A helical minibinder against cystatin-B

A histidine on a short helical stretch of the target, cystatin-B from a teleost fish, was the landmark of this site, with the binder's aromatic side chains gathered around it. All structures here were computer models, and all effects on binding were predicted from them rather than measured.

The target sequence: MMMCGAVSQVSNATPEVQQICDKMKPHAEKKAGKKFDVFTAKTFTTQVVAGTNFFIKVHVGGDEYMHLRVHKTLPHAGRKLELHGVQTPKTQNDPIGFF

The starting 88-residue binder: EAVEIMASLRYQLSLMKSDLDHHAPFSAEGERIRAEIRRHYRGFARLFEQNRHSDDPAIMRELQRRRNRVVRLYQQLERAWDRHEAAQ

Co-folded model of the target and the binder:
């Protein structure tokens, strides 16, 4: 309860969240230093902070996952997407949360 | 844990600062709310800097309260944006 940014409800990925992942894929590949043939959003949670942070669990093939932190700016600032963090490697059972 | 909390708060402060620095006004209501955001942001940022290396749980709770106040003002700002758009 007293933790910074209490975990909001984790949701299954939607087509919109997959579109966010697709746009972030080249940036995530650059940060990870490799290309991914599979890049499928599985679950996500959000955090409101001068816009919205999306914390997304992404399947990248086999038993390997990664977590993305993507910031979406406020509507009047253009709703721009920026990849602000990556955690890799992750497993299917690593919970998505704030980082 | 204190290190992780402080790192998260530092990141969140940077997002608030970026938003305030790249401001694009849309209505008088929005400007009033943004002035409140700037005021509370400055107090939050000052307290964070004074306690940058703290691991005191009471300081962490106060910083969290300040963060939550700014976030509630941002939610008000989004509602003001929605009202502005609906009136166009």
């Amino acid at each position: 309860m007293m933790m910074c940014g209490a975990v909001s409800q984790v949701s299954n990925a939607t087509p919109e969240v997959q579109q966010i992942c697709d746009k972030m894929k080249p940036h995530a590949e650059k940060k990870a230093g490799k290309k991914f043939d599979v890049f499928t959003a599985k679950t996500f949670t959000t955090q409101v902070v001068a816009g919205t942070n999306f914390f997304i669990k992404v399947h990248v093939g086999g038993d390997e996952y990664m977590h993305l932190r993507v910031h979406k700016t406020l509507p009047h600032a253009g709703r721009k997407l920026e990849l602000h963090g990556v955690q890799t490697p992750k497993t299917q059972n690593d919970p998505i949360g704030f980082f | 844990e204190a290190v992780e909390i402080m790192a998260s708060l530092r990141y969140q402060l940077s997002l608030m600062k970026s938003d305030l620095d790249h401001h694009a006004p849309f209505s008088a209501e929005g400007e009033r709310i943004r002035a409140e955001i700037r005021r509370h942001y400055r107090g939050f940022a000052r307290l964070f800097e004074q306690n940058r290396h703290s691991d005191d749980p009471a300081i962490m709770r106060e910083l969290q309260r300040r963060r939550n106040r700014v976030v509630r003002l941002y939610q008000q700002l989004e509602r003001a944006w929605d009202r502005h758009e609906a009136a166009q």

That histidine, H76, lay against the binder's F26, L77 and W81. Binder helices 1 and 3 also covered the target's V48, V49 and A50 and reached its N-terminal tail. Each trial was made on the incumbent, the best design up to that point.

Trial 1 was Y74F, in binder helix 3, where the tyrosine rested on target A50 and L74. Predicted engagement improved, and the variant became the incumbent. Phenylalanine kept both partners, while binder D19, V71 and Q75 gained contacts with target H76, V49 and V48, respectively. This nonpolar patch probably suited a ring with no hydroxyl to accommodate.

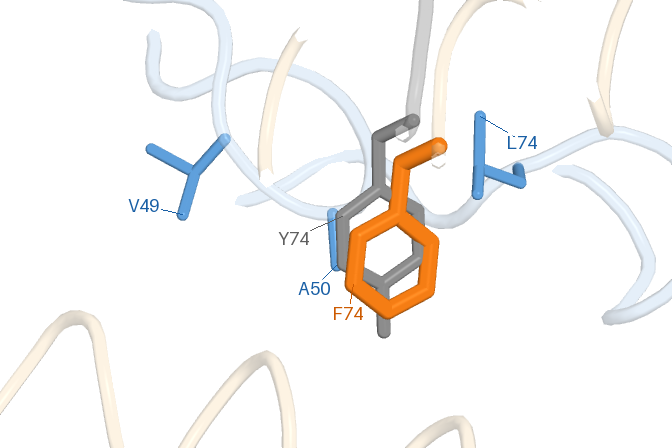
Y74F, with the old side chain gray, the new one orange, and target V49, A50 and L74 blue. Each close-up shows one of several predicted models, with close polar atoms joined by dashes; some don't hold up in repeat predictions, and the text doesn't count them.

Trial 2 was E4K+Q64N. In helix 1, E4 lay on target M2, and in helix 3, Q64 grazed target G5. With both swaps in place, the target was predicted to be engaged better, so they joined Y74F in the incumbent. K4 lay against target F98 and hydrogen-bonded to its backbone, while N64 bonded to the backbone of target M2 and C4 and touched M3. Binder I5 also gained target M3, and binder S8 gained C4 and F98. The pair seemed to secure both ends of the target chain, though neither swap was tested alone.

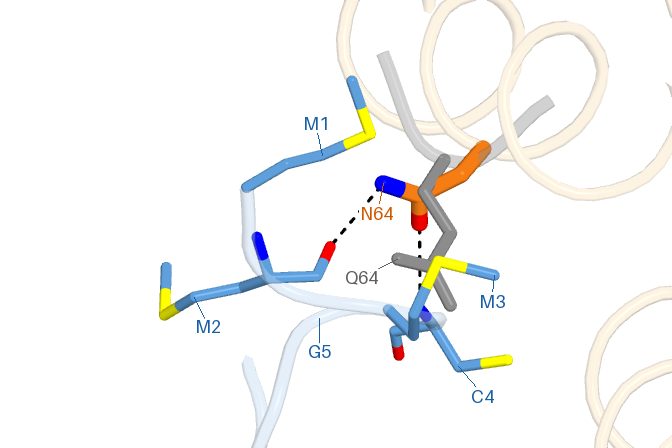
Q64N beside target M1, M2, M3, C4 and G5.

Trial 3, S18K, replaced a helix 1 serine that had no lasting contact with the target. The predicted affinity roughly equalled that of the incumbent, which stayed. The lysine formed a salt bridge with target E82, but perhaps the cost of desolvating the charges and ordering a flexible side chain cancelled the benefit.

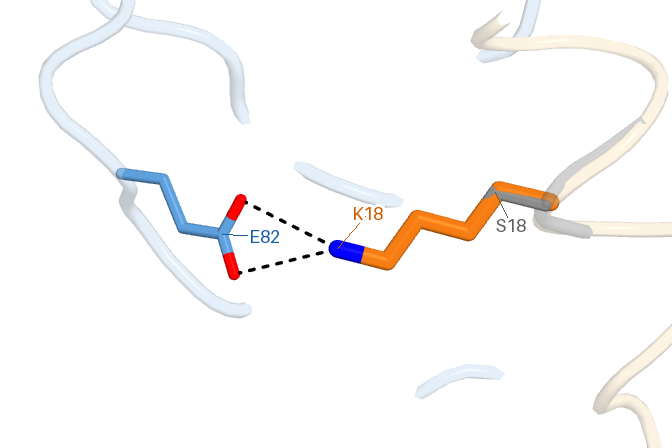
S18K and target E82.

Trial 4, S18K+D82L, combined that swap with one in helix 3, where the aspartate likewise had no regular target partner. Against the incumbent, the pair lowered predicted affinity. K18 again bridged to target E82, L82 brushed target R79 and binder M60 met target M3, but binder F26 came off target H76. That loss may have outweighed the additions.

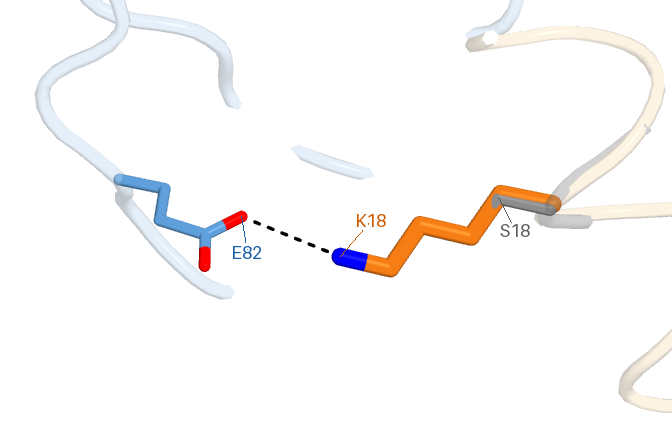
S18K, from S18K+D82L, with target E82.

Trial 5 took D82L alone, replacing the same unengaged aspartate. Modelled engagement was comparable to the incumbent's, and the swap was not kept. The leucine only skimmed target R79, and binder M16 picked up target V49. Since each swap was about neutral alone, the previous setback apparently came from combining them.

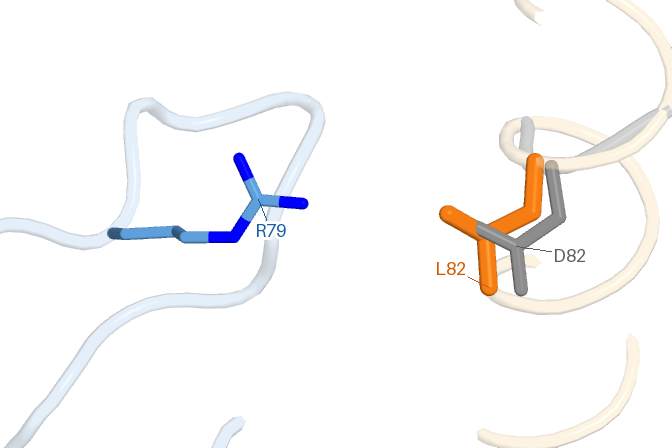
D82L near target R79.

Trial 6 was S18K+F48Y, in helices 1 and 2, and neither original residue was in steady touch with the target. The target was predicted to be engaged far worse than by the incumbent. K18 found target E82 as before and Y48 found no partner, while binder K4 lost target F98 and binder N64 lost its bond to target M2. The new hydroxyl may have disturbed the binder's own helix packing, but F48Y was never tried separately.

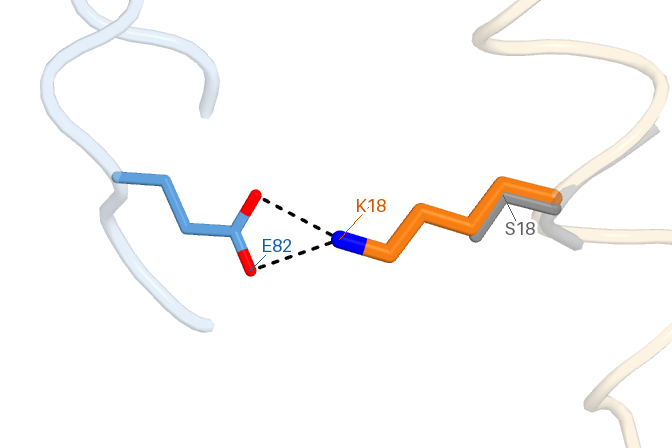
S18K, from S18K+F48Y, with target E82.

Trial 7, K4Y, replaced the lysine that lay on target F98 and bonded to its backbone. The computed affinity trailed the incumbent's. Tyrosine bonded to the backbone of target F98 and F99 and leaned on F99, but binder S8 lost F98, and binder L9 and N64 lost their holds on target C4. The ring seemed to win its contacts at the expense of the surrounding interface.

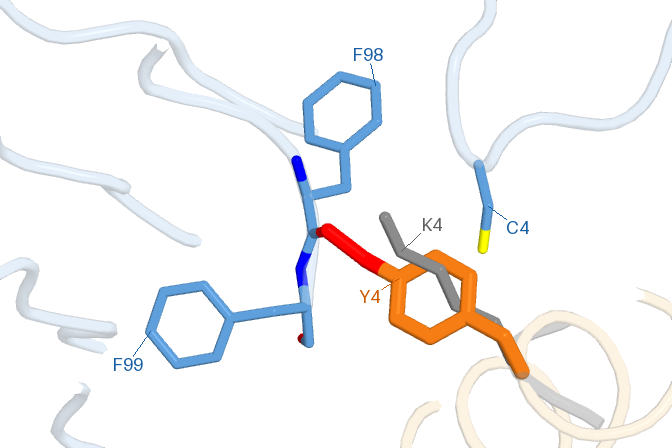
K4Y with target C4, F98 and F99.

Trial 8 was Y11N+R67M. From helix 1, Y11 hydrogen-bonded to N53 and H84 on the target's strands and lay against R69 and H84. From helix 3, R67 touched target C4 and bonded to the backbone of target V48. The pair sharply lowered predicted affinity relative to the incumbent, and the variant could not be placed reliably on the target. Asparagine lacks tyrosine's reach and methionine cannot donate arginine's hydrogen bonds, so either could have been responsible.

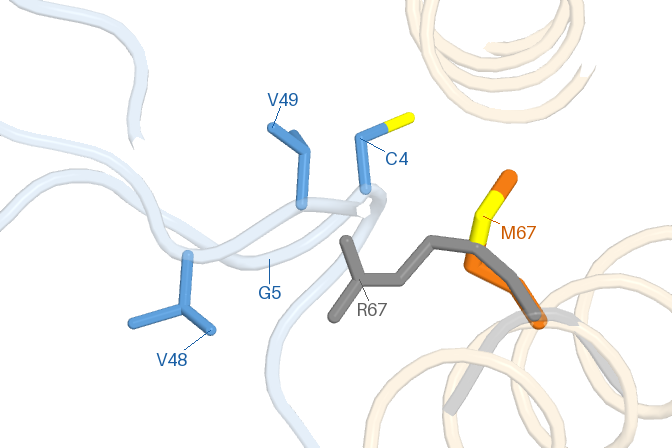
R67M laid onto the earlier design's pose, with target C4, G5, V48 and V49.

Trial 9, L9R+R67A, changed that arginine again, along with a helix 1 leucine that also rested on target C4. Predicted engagement fell far below the incumbent's, and no trustworthy arrangement emerged. Putting a charge beside C4 and removing the bond to target V48 were both plausible causes.

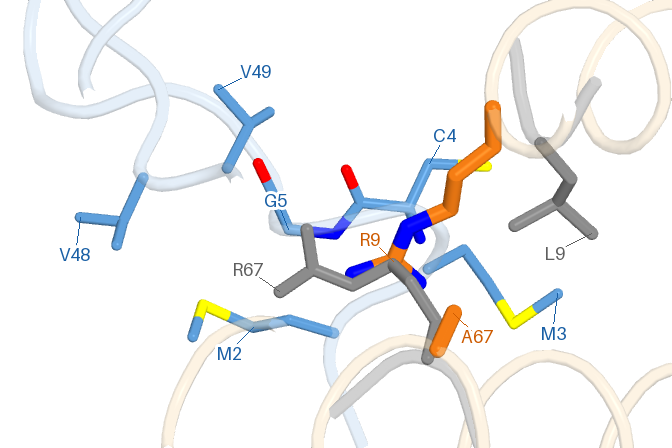
L9R+R67A laid onto the earlier design's pose, with target M2, M3, C4, G5, V48 and V49.

Trial 10, Y11F+F26Y, took the hydroxyl from the tyrosine bonded to target N53 and H84 and added one to the binder loop ring lying on target H76. With these in place, modelled engagement was far worse than the incumbent's, and the complex was too uncertain to read. The loss of Y11's hydrogen bonds was a tempting explanation, but F26Y could not be excluded.

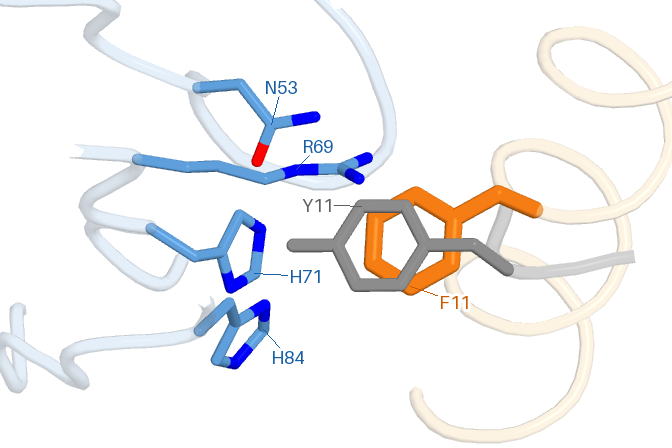
Y11F among target N53, R69, H71 and H84.

Trial 11, N64M, replaced the asparagine that touched target M3 and bonded to the backbone on either side of it. The expected affinity trailed the incumbent's by a wide margin, with no dependable binding geometry. A long nonpolar side chain could not have made those bonds and may also have crowded the target's tail.

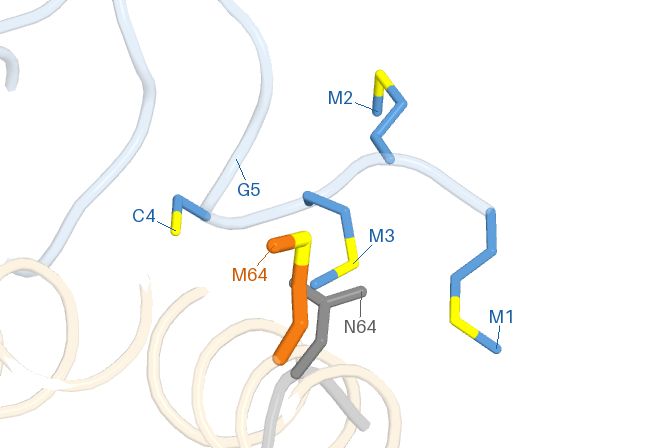
N64M laid onto the earlier design's pose, with target M1 through G5.

Trial 12, N64A+V71L, trimmed the same asparagine and enlarged a helix 3 valine seated on target V48 and V49. The pair kept predicted affinity near baseline, and the incumbent stood. The binder shifted: A64 had no stable partner, L71 touched only V49, and binder K4 and I5 lost target F98 and M3, respectively. The asparagine's bonds thus seemed dispensable in this arrangement, perhaps because alanine left room to resettle or because the leucine compensated.

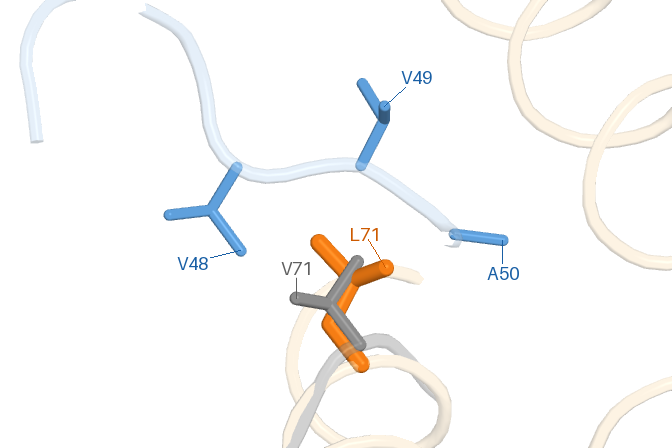
V71L with target V48, V49 and A50.

Trial 13, K4F, returned to the lysine holding target F98. Predicted engagement was reduced relative to the incumbent. Phenylalanine lay against target M1, F98 and F99 without a hydrogen bond, while binder I5 and L9 lost target C4 and binder S8 lost F98. As with tyrosine, a bulky ring here apparently unseated the neighboring part of helix 1.

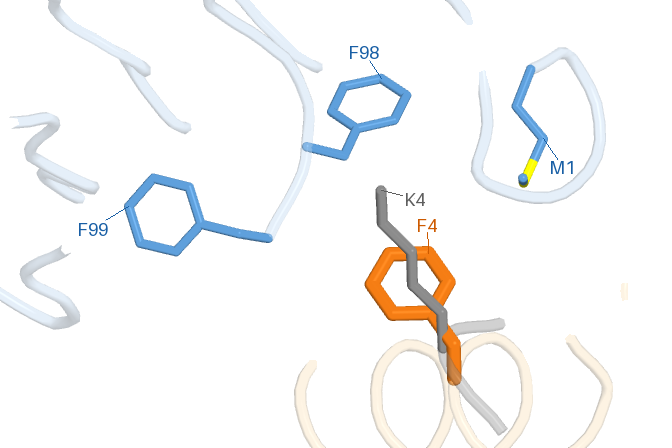
K4F with target M1, F98 and F99.

Trial 14, R67K, changed only the arginine spanning target C4 and the V48 backbone. With lysine in place, the target was predicted to be engaged far worse than by the incumbent. K67 made no persistent contact, binder K4 let go of target F98, and binder N64 lost its bond to target M2. Positive charge alone was evidently insufficient, and arginine's longer reach and flat guanidinium group probably mattered. That would also fit the earlier pairs containing methionine or alanine here.

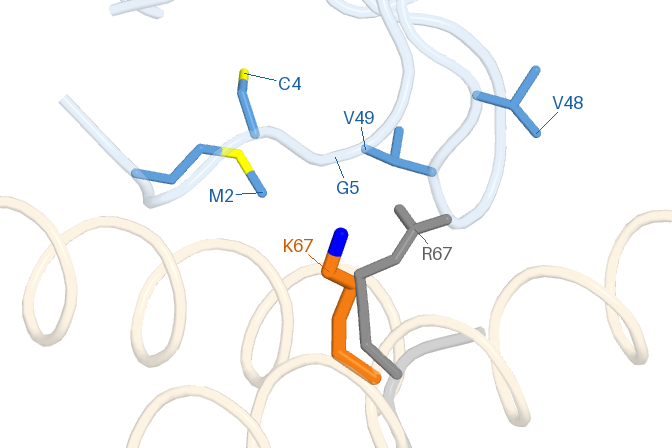
R67K with target M2, C4, G5, V48 and V49.

Trial 15, M16L, altered a helix 1 methionine that only just reached target A50. The computed affinity fell far short of the incumbent's, and the binder's placement was uncertain. So light a contact did not explain so large a loss, though branched leucine may have fitted poorly where flexible methionine had sat.

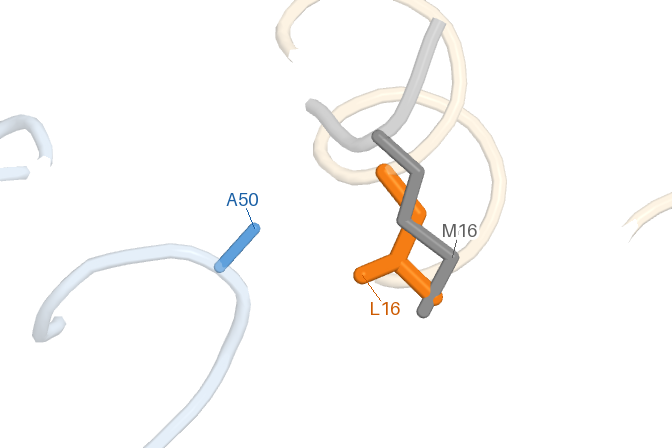
M16L near target A50.

Trial 16, N64V, again replaced the asparagine bonded to target M2 and C4. It greatly lowered predicted affinity from the incumbent's level and gave no credible complex. Valine offers no side-chain hydrogen bonds and is less comfortable in a helix than alanine. Together with methionine, it suggested that nonpolar bulk was unwelcome against this stretch of target backbone.

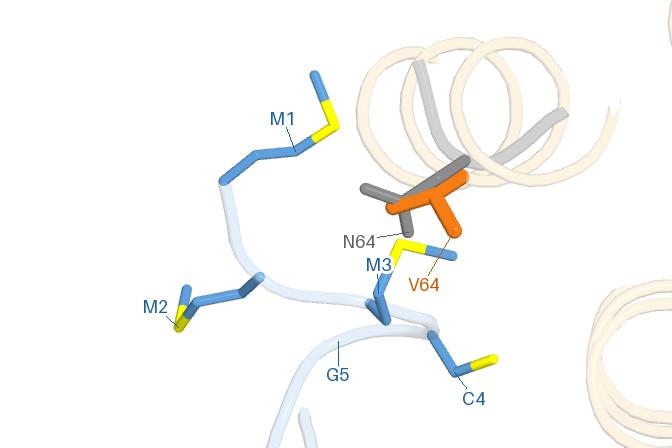
N64V laid onto the earlier design's pose, with target M1 through G5.

Trial 17 was Q12R+E78I. In helix 1, Q12 bonded to the backbone of target C4 and touched V49, while in helix 3, E78 lay on target L74 and P75. Modelled engagement was much reduced from the incumbent's, and no contacts could be assigned with confidence. Arginine may have been too large for the glutamine's place, but the isoleucine's share remained unknown.

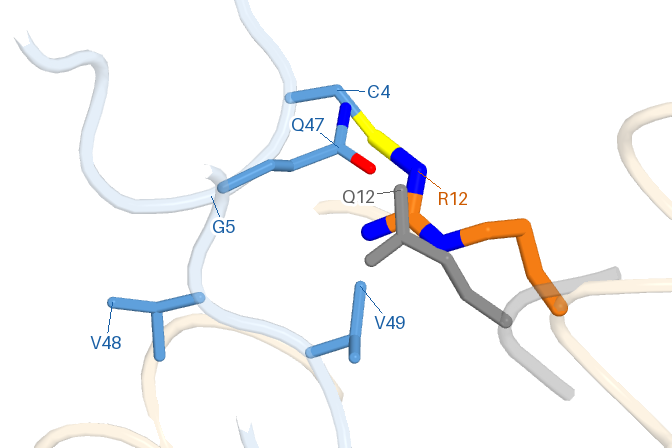
Q12R with target C4, G5, Q47, V48 and V49.

Trial 18, A2P, changed an alanine at the start of helix 1 that made no consistent target contact. With proline in place, the target was predicted to be engaged about as well as by the incumbent, which was retained. Proline also stayed clear of the target, and was probably tolerated because a helix's first turn does not need its backbone NH groups for helical hydrogen bonds.

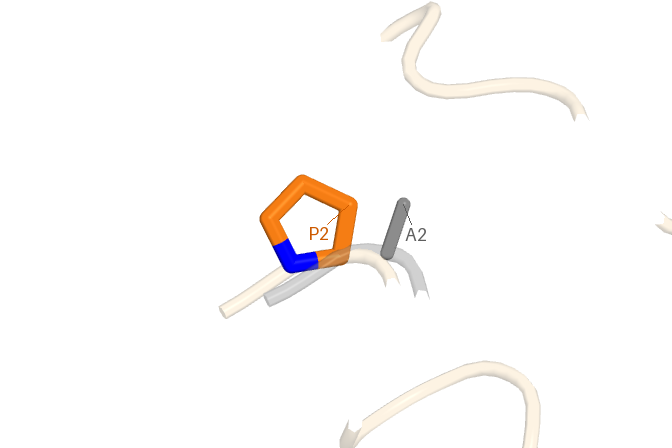
A2P, with no target residue close enough to be drawn.

Trial 19, R61E, reversed the charge of a helix 3 residue that lightly touched target M1. The expected affinity about matched the incumbent's, and the swap was not adopted. Glutamate merely grazed target M3, suggesting that charge mattered little at this edge.

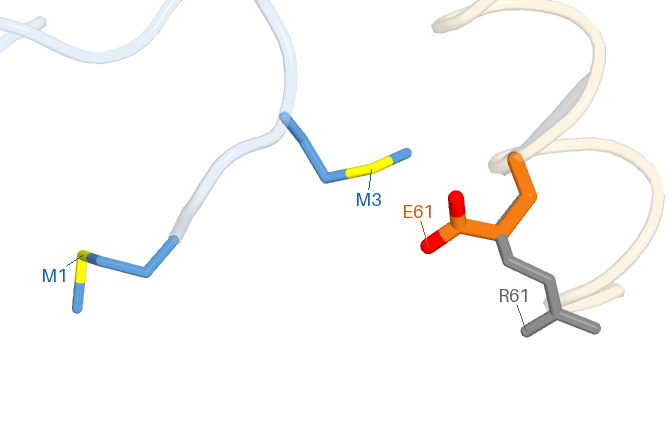
R61E with target M1 and M3.

The best design overall was therefore the one from trial 2, carrying E4K+Q64N+Y74F. It was predicted to bind far better than the start, and its interface was modelled with confidence.

Its sequence: EAVKIMASLRYQLSLMKSDLDHHAPFSAEGERIRAEIRRHYRGFARLFEQNRHSDDPAIMRELNRRRNRVVRLFQQLERAWDRHEAAQ

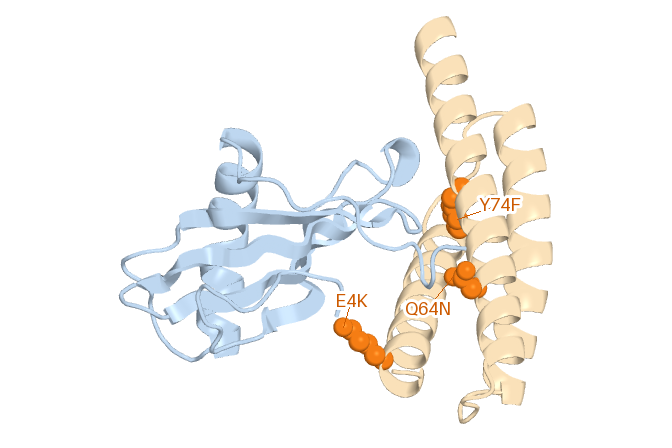
The final complex, with the target pale blue, the binder pale orange, and the E4K, Q64N and Y74F side chains as orange spheres.

The predictions favored a binder that held the target's backbone with polar side chains: R67 at target V48, N64 at M2 and C4, Q12 at C4, and K4 at F98. The case was clearest for arginine at binder position 67, where even lysine fared badly. Lysine did better than aromatic rings at position 4, and asparagine did far better than methionine or valine at 64, although alanine was tolerated alongside V71L.

They also favored phenylalanine over tyrosine at binder position 74, against target A50 and L74, and methionine over leucine at 16. Binder Y11 on the target's strands, L9 on C4, F26 on H76 and E78 on L74 and P75 looked worth preserving, though these, like Q12, were changed only in pairs. Swaps at the peripheral binder positions 2, 18, 61 and 82 brought no predicted gain alone, and the thing to avoid was a new contact that loosened the existing hold on the target's two ends or on H76.